Q: What surface does this minibinder cover on its target, the molecular chaperone Skp from an unclassified Hymenobacter?

The target sequence, possibly one domain of the protein: MEAVADTDKIAFVVSEELLNNYQAMKDARKSFEAKVKGWSNQNDAIGRQFQSAIQKYQQQAASLTPEQRAATEQQLEAQRVKGGQLQQQLQQKAAEEEARMTKQVLDRVDKQVALYGKENGYRLILISAPSGTIAYGRKDLDITKEVTAYLNKEYSAKKK

The starting binder: MSSGSSFAQRLLRLKLQLNEEVHTFVFDVLKKNRAGKLTSEKVEKLFDAKDAVLEKYAENGPDAEKAKKELLEVLERVVRE

Co-folded model of the target and the binder:
């Protein structure tokens, strides 16, 4: 029976397809979009306050003394600087939060793919990155749909 | 990552960058031309221009550099009239 060799159970997963259909990634994106909306609203309020302050100054400037105009312009400059600082903080916070949420989901995917592989007797499961880490794979080695279903089943059970 | 995740962050960034641009522009004009030359109507038009440019670039894949260039051109036109 030397002619009958074990076939290595090897497969691959297309990460873009998996993540686009994984409910945990969809939920993370939705949660991030809600945070972005909140940060956008915060910035909008500051912007409206600055616009209002400028318009008020333009309406009153002719009736102010030179000293009062200088003081008001100094306050407007401080308000603009503080608003710019918030804008920088929001950009950094958004980048950090998106990276954190994405990493959390990707770590879960890595763990669950490993479990799937062990449970189903795979010797190797490759995850194809969008950068093209796999030049060619036969369709019968593509287990993206099966693994995605496994992930979604696990995620659904955890949410209950 | 997926384009959806990057799109939301890029859109926020575009909004923040355009806001900084108009705020800086308005304050610079205020300091140079004294308050009386920058009318309340022009201030409103400057902020309206920022909102219009943001709306235009929000739905067509945010291109911050193109949006900033267009905004500055409009802002300068409003002040020059």
């Amino acid at each position: 029976m030397e002619a009958v060799a074990d076939t290595d159970k090897i497969a691959f997963v297309v990460s873009e397809e998996l993540l686009n259909n994984y409910q945990a990634m969809k939920d993370a994106r939705k949660s991030f979009e809600a945070k972005v909306k909140g940060w956008s609203n915060q910035n909008d309020a500051i912007g409206r306050q600055f616009q209002s302050a400028i318009q008020k100054y333009q309406q009153q400037a002719a009736s102010l003394t030179p000293e009062q105009r200088a003081a008001t312009e100094q306050q407007l400059e401080a308000q603009r600087v503080k608003g710019g600082q918030l804008q920088q903080q929001l950009q950094q916070k958004a980048a950090e939060e998106e990276a954190r949420m994405t990493k959390q989901v990707l770590d879960r995917v890595d763990k669950q793919v490993a479990l799937y592989g062990k449970e189903n007797g795979y010797r190797l499961i490759l995850i194809s990155a969008p950068s093209g880490t796999i030049a060619y794979g036969r369709k019968d080695l593509d287990i993206t749909k099966e693994v995605t279903a496994y992930l979604n089943k696990e995620y659904s059970a955890k949410k209950k | 990552m997926s384009s959806g995740s990057s799109f939301a962050q890029r859109l926020l960034r575009l909004k923040l960058q355009l806001n900084e641009e108009v705020h800086t522009f308005v304050f610079d004009v205020l300091k140079k031309n004294r308050a009386g030359k920058l009318t309340s109507e022009k201030v409103e038009k400057l902020f309206d221009a920022k909102d219009a440019v943001l709306e235009k670039y929000a739905e067509n894949g945010p291109d911050a550099e193109k949006a900033k260039k267009e905004l500055l051109e409009v802002l300068e036109r409003v002040v020059r009239e």

A: It covers a long helical surface. Hydrophobic target residues such as Phe32, Val36, Trp39, Phe50, Ile54, Tyr57 and Leu76 lie among polar ones such as Asn43, Gln87, Gln91 and Glu98. The binder's first helix makes most of the contacts, with its second helix touching around target Gln51 and Gln55. Every structure here is computed, and every binding outcome is inferred from those models without any measurement.

Q: Each trial is compared with the reference, the best design so far. What does V26F do to the starting binder?

A: It is predicted to bind far more weakly. Val26, in the binder's first helix, rests against target Ile54. With phenylalanine there, the complex cannot be modelled reliably. The ring may be too large for a space that suits valine, though that is only an inference.

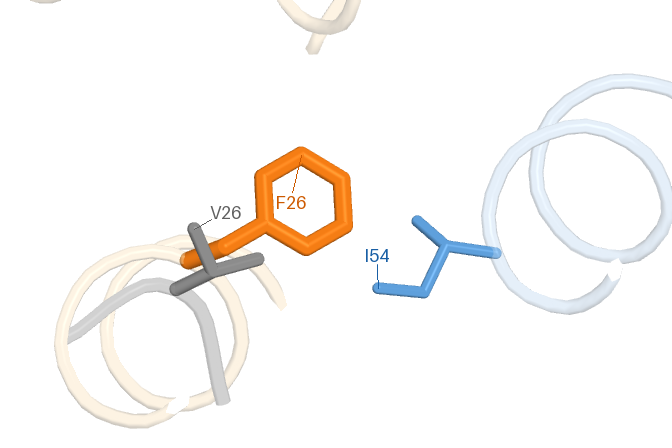
V26F beside target Ile54, with the old side chain in gray, the new one in orange and target residues in blue. Throughout, dashed lines are the polar contacts of just the one model drawn; the description keeps to bonds found in a majority of the models.

Q: What about F47I, in the second helix?

A: This mutation is expected to reduce affinity greatly. The binder's Phe47 lies against target Gln51, and the isoleucine variant has no dependable placement on the target. A flat ring can cover a glutamine side chain in a way that a shorter, branched group perhaps cannot.

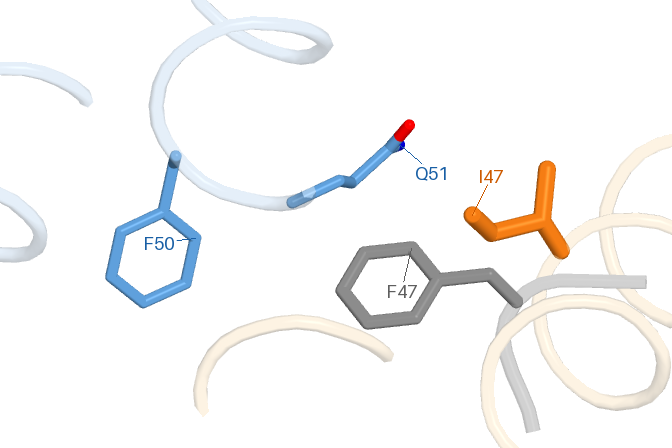
F47I with target Phe50 and Gln51.

Q: And L30V, back in the first helix?

A: The design is predicted to bind more tightly. Leu30 touches target Tyr57, while Val30 keeps that contact and also meets Ile54. The shorter side chain seems to nestle better into this hydrophobic patch. L30V is carried forward in the new reference.

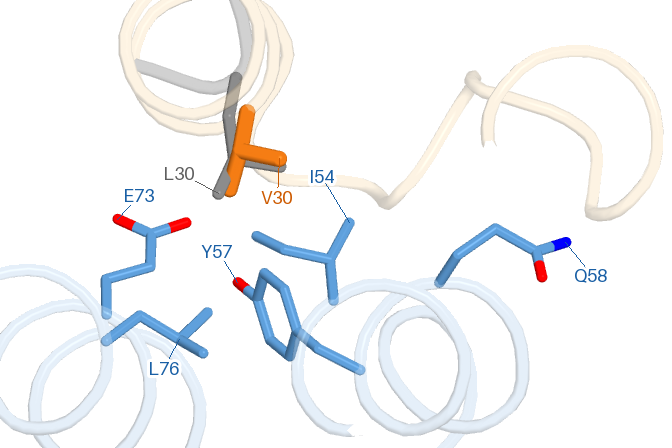
L30V with target Ile54, Tyr57 and Leu76.

Q: How do H23E and F27I fare together?

A: They are expected to reduce affinity sharply. In the reference, binder His23 sits against target Phe50, and binder Phe27 spans Leu76, Glu77 and Arg80. No trustworthy complex emerges for the variant. A charge beside an aromatic ring could be costly, as could the loss of a broad side chain, but the two effects cannot be separated.

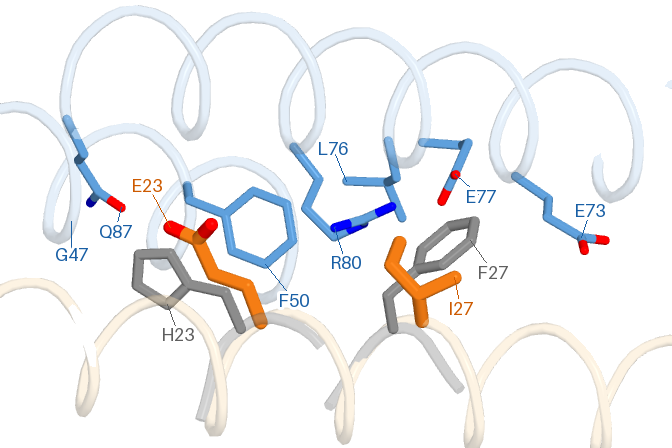
H23E and F27I with target Phe50, Leu76, Glu77 and Arg80.

Q: What happens with H23M?

A: It is predicted to bind more weakly. Met23 keeps histidine's contact with target Phe50 and adds Arg80, and binder Val26 and Phe27 also reach Phe50. However, Phe27 leaves Arg80, binder Val43 leaves Ile54, and the backbone of binder Leu38 loses its hydrogen bond to Gln58. Those losses may outweigh the gains.

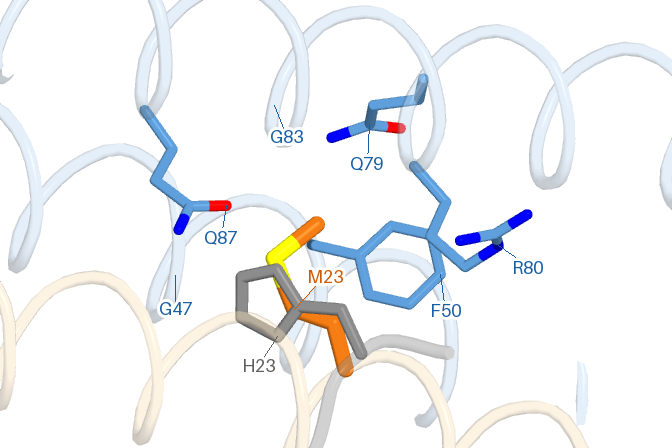
H23M with target Phe50 and Arg80.

Q: And K31M?

A: A large reduction in affinity is expected. Lys31, in the first helix, has no lasting contact with the target, whereas Met31 lies against Glu73. Some contacts form around target Phe50, but binder Val43 comes away from Ile54 and Gln55, and the Leu38 bond to Gln58 goes. Trading a positive charge for a nonpolar group beside a glutamate may be unfavorable.

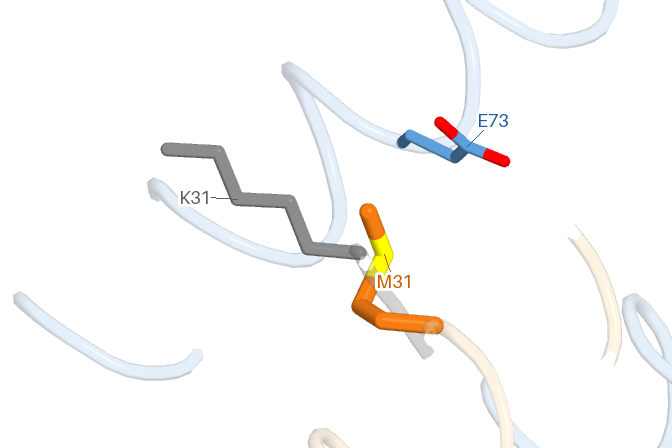
K31M with target Glu73.

Q: What comes of combining L16I and V30I?

A: The pair is predicted to bind much more weakly. Ile16 stays on target Gln87 and Gln91 but loses Asn43, and Ile30 keeps Tyr57 while exchanging Ile54 for Glu73. The whole binder shifts, and its Ser6 and Gln9 lose hydrogen bonds to target Glu98. This trial alone cannot say which mutation moves it.

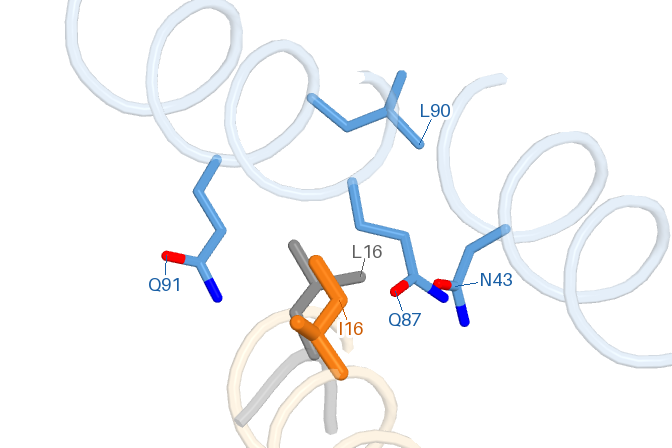
L16I with target Asn43, Gln87, Leu90 and Gln91.

Q: Does E44T change anything?

A: Predicted affinity stays about the same. Glu44, in the second helix, only grazes target Gln51 and Gln55, and threonine forms a hydrogen bond to Gln55. Such a bond may do little more than replace one to water. The mutation is not kept.

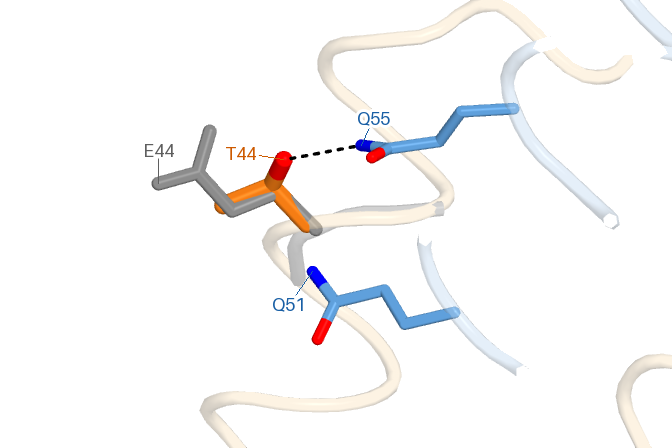
E44T with target Gln51 and Gln55.

Q: What about H23M together with E70F?

A: This combination is expected to enhance affinity. Where histidine touches target Phe50, the flexible, nonpolar Met23 lies across Ile46, Phe50 and Arg80, and binder Asn19 settles against Asn43. Position 70, in the third helix, makes no persistent target contact as either residue.

Since H23M alone is predicted to bind more weakly, E70F makes the difference in this pairing. The contacts do not explain how, and its effect without Met23 is unknown. Both mutations join L30V in the reference.

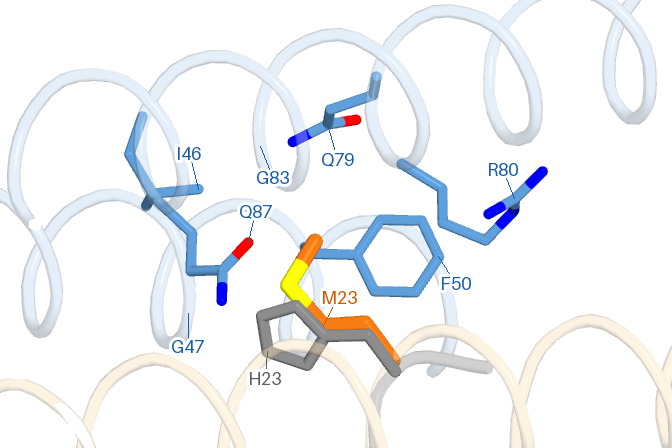
H23M with target Ile46, Phe50 and Arg80.

Q: How does L16R compare with that reference?

A: It is predicted to bind more weakly. Leu16 fits among target Asn43, Gln87, Leu90 and Gln91. Arginine gains Gln88 and a hydrogen bond to Gln91, but leaves Asn43 and Leu90. Binder Leu12, Asn19 and Met23 also lose their packing against Val36, Asn43 and Ile46, respectively. The long, charged side chain seems to unsettle its neighbors along the helix.

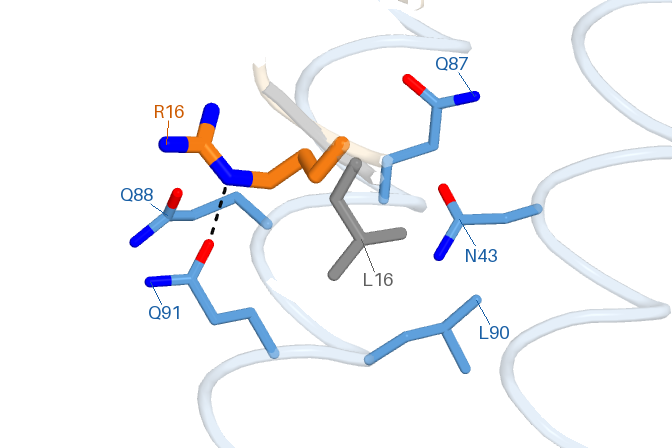
L16R with target Asn43, Gln87, Gln88, Leu90 and Gln91.

Q: And Q17K with M23V?

A: Together they are expected to reduce affinity. Binder Gln17 just brushes target Gln91, and lysine finds no stable partner. Val23 keeps Phe50 and Arg80 but falls short of Ile46. Binder Leu12 also loses Trp39, Leu16 loses Leu90, and Asn19 loses its hydrogen bond to Asn43. Valine's shorter reach is a plausible cause, though the lysine may contribute.

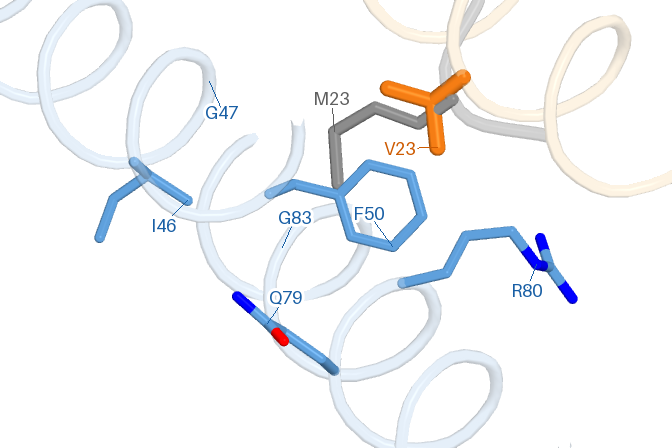
M23V with target Ile46, Phe50 and Arg80.

Q: What do Q9S and Q17E do?

A: The design is predicted to bind about as tightly as the reference. Near the start of the first helix, Ser9 gives up glutamine's contacts with target Ala94 and Ala95, but still touches Phe32 and hydrogen-bonds to Glu98. Glu17, like Gln17, only skims Gln91. A small polar residue appears sufficient at position 9 in this pairing. Neither mutation is retained.

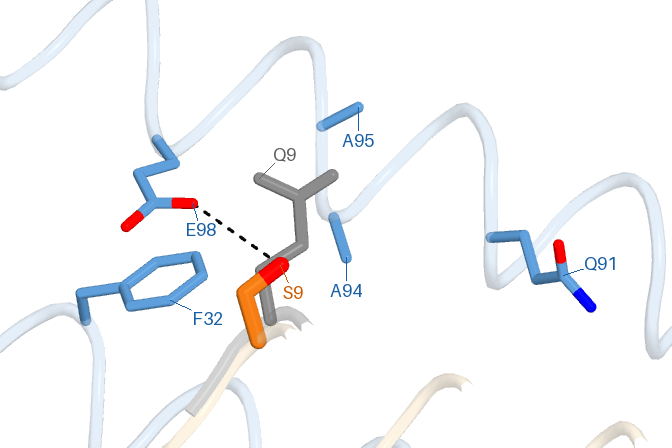
Q9S with target Phe32, Ala94, Ala95 and Glu98.

Q: What about L16I by itself?

A: Little change in affinity is expected, so the reference stands. Ile16 loses target Leu90 but holds Asn43, Gln87 and Gln91, and binder Asn19 gains a hydrogen bond to the Asn43 backbone. This casts suspicion on V30I, or the combination, in the earlier paired trial, although the reference has changed since then.

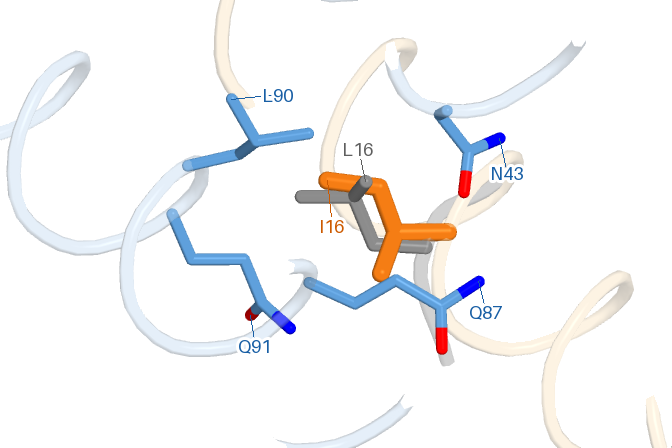
L16I with target Asn43, Gln87, Leu90 and Gln91.

Q: And E20Q?

A: Predicted binding is essentially unchanged. Glu20, in the first helix, has only a glancing contact with target Gly84 and Gln87, while the neutral glutamine rests against Gln87. Binder Lys15 and Asn19 gain hydrogen bonds to Asn43, but Lys15 loses its salt bridge to Asp44, and binder Met1 leaves Leu19. These exchanges may cancel out, and the mutation is not adopted.

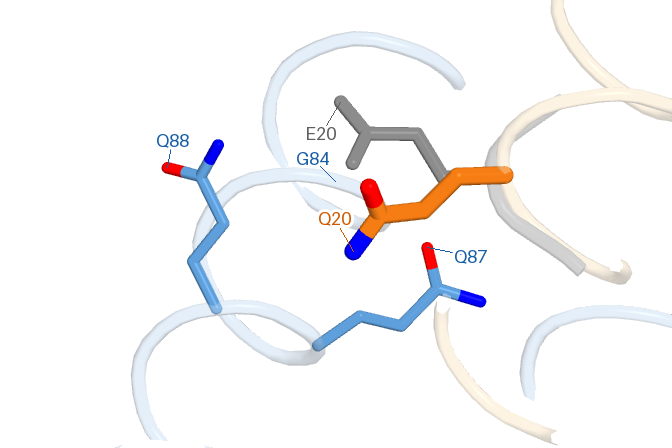
E20Q with target Gly84, Gln87 and Gln88.

Q: How does L12Y fare?

A: It is predicted to bind far more weakly. Leu12, in the first helix, sits against target Val36, Trp39 and Ser40. Tyrosine keeps these and extends to Leu90 and Ala94, but binder Leu16 loses Leu90, and Gln9 loses both Ala95 and its hydrogen bond to Glu98. The bulky ring probably gains its contacts by displacing its neighbors.

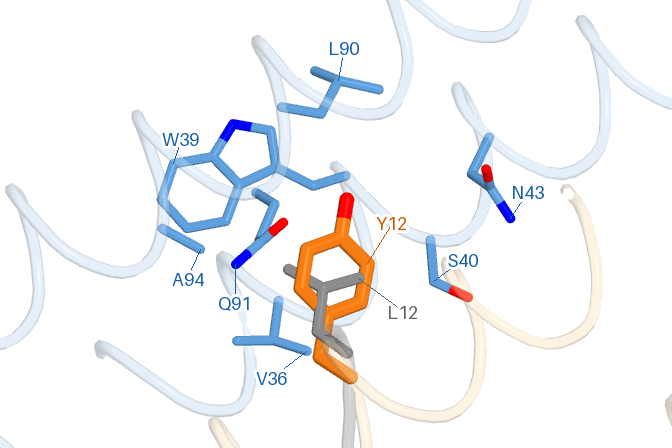
L12Y with target Val36, Trp39, Ser40, Leu90 and Ala94.

Q: What is the outcome for L16T?

A: Affinity is expected to stay much the same, and Leu16 remains. Threonine loses target Leu90, keeps Asn43, Gln87 and Gln91, and hydrogen-bonds to Gln91. Elsewhere, binder Arg13 and Asn19 gain hydrogen bonds, while Leu12 leaves Val36 and Phe47 leaves Phe50. Ringed by amides, this site seems to accept a compact side chain whether or not it is polar.

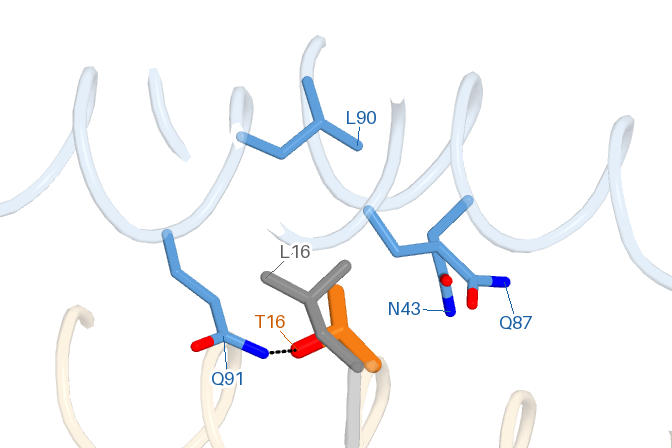
L16T with target Asn43, Gln87, Leu90 and Gln91.

Q: And F27W with A35R?

A: They are predicted to bind about as well as the reference, and neither is kept. Trp27 preserves phenylalanine's contacts with target Glu73, Leu76, Glu77 and Arg80, swaps Phe50 for Ile54, and hydrogen-bonds to Glu77. In the binder's loop, Ala35 has no regular contact, and arginine only brushes Gln58 and Glu73. Binder Met1 lets go of Leu19 and Leu106. There appears to be room for a larger ring at position 27, without evident benefit.

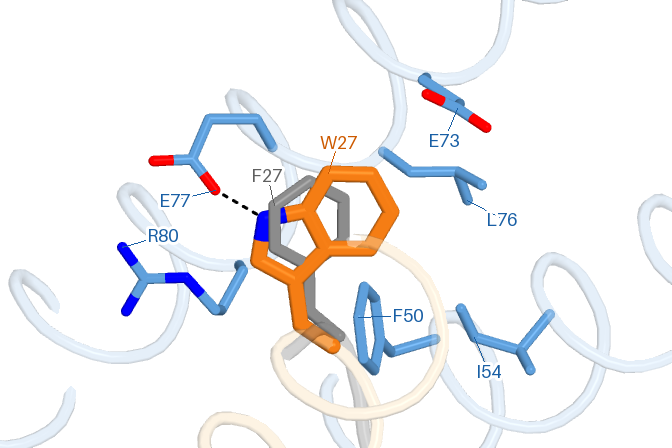
F27W with target Phe50, Ile54, Glu73, Leu76, Glu77 and Arg80.

Q: What happens with L12N and L16Q?

A: The pair is expected to reduce affinity. Asn12 retains only target Val36, losing Trp39 and Ser40, and Gln16 retains only Gln87. Binder Gln9 loses Ala95 and its bond to Glu98, and Asn19 no longer packs against Asn43, although Val30 gains Glu73. Replacing both leucines with amides likely loosens this stretch of the interface, but neither can be singled out.

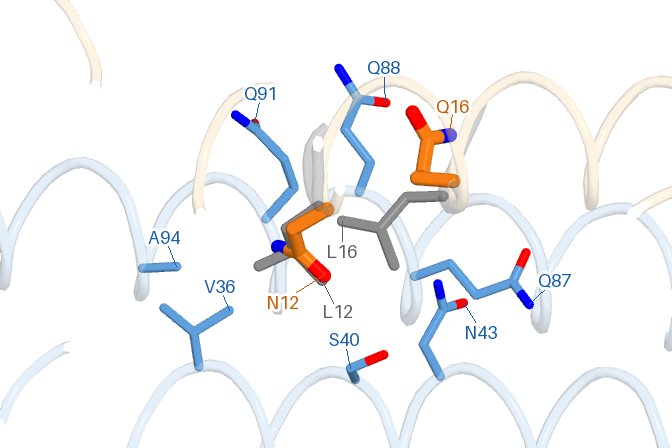
L12N and L16Q with target Val36, Ser40, Asn43, Gln87 and Gln91.

Q: Which design comes out best overall?

A: The one carrying H23M, L30V and E70F. It is predicted to bind far more tightly than the starting binder, and its interface is modelled with confidence.

Its sequence: MSSGSSFAQRLLRLKLQLNEEVMTFVFDVVKKNRAGKLTSEKVEKLFDAKDAVLEKYAENGPDAEKAKKFLLEVLERVVRE

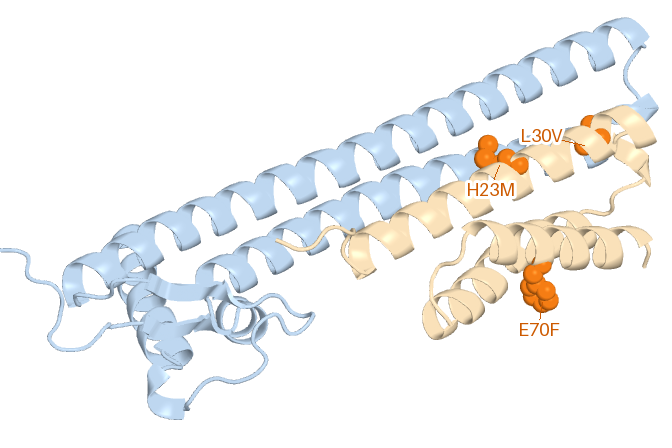
The final complex, with the target in pale blue, the binder in pale orange and the side chains that differ from the start as orange spheres.

Q: So what does this target want from a binder?

A: The predictions favor a helix lined with nonpolar side chains of well-matched size. That means leucine at binder position 12 against target Val36 and Trp39, valines at 26 and 30 against Ile54, and an aromatic ring at 27 over Leu76, Glu77 and Arg80. Methionine at 23, reaching Ile46 and Phe50, is favored when accompanied by Phe70. The second helix supports this with Phe47 on target Phe50 and Gln51, and Val43 on Ile54 and Gln55.

Position 16 accepts leucine, isoleucine or threonine, and the variants that hold their predicted affinity keep its contact with target Asn43. Position 9 appears to suit a polar side chain that can bond to Glu98. The tested polar swaps at 20 and 44 make little difference.

The predictions argue against large rings at 12 and 26, arginine at 16, methionine in place of Lys31 and isoleucine in place of Phe47. They also caution against judging a mutation by its own new contacts, since these often come at the expense of others along the interface.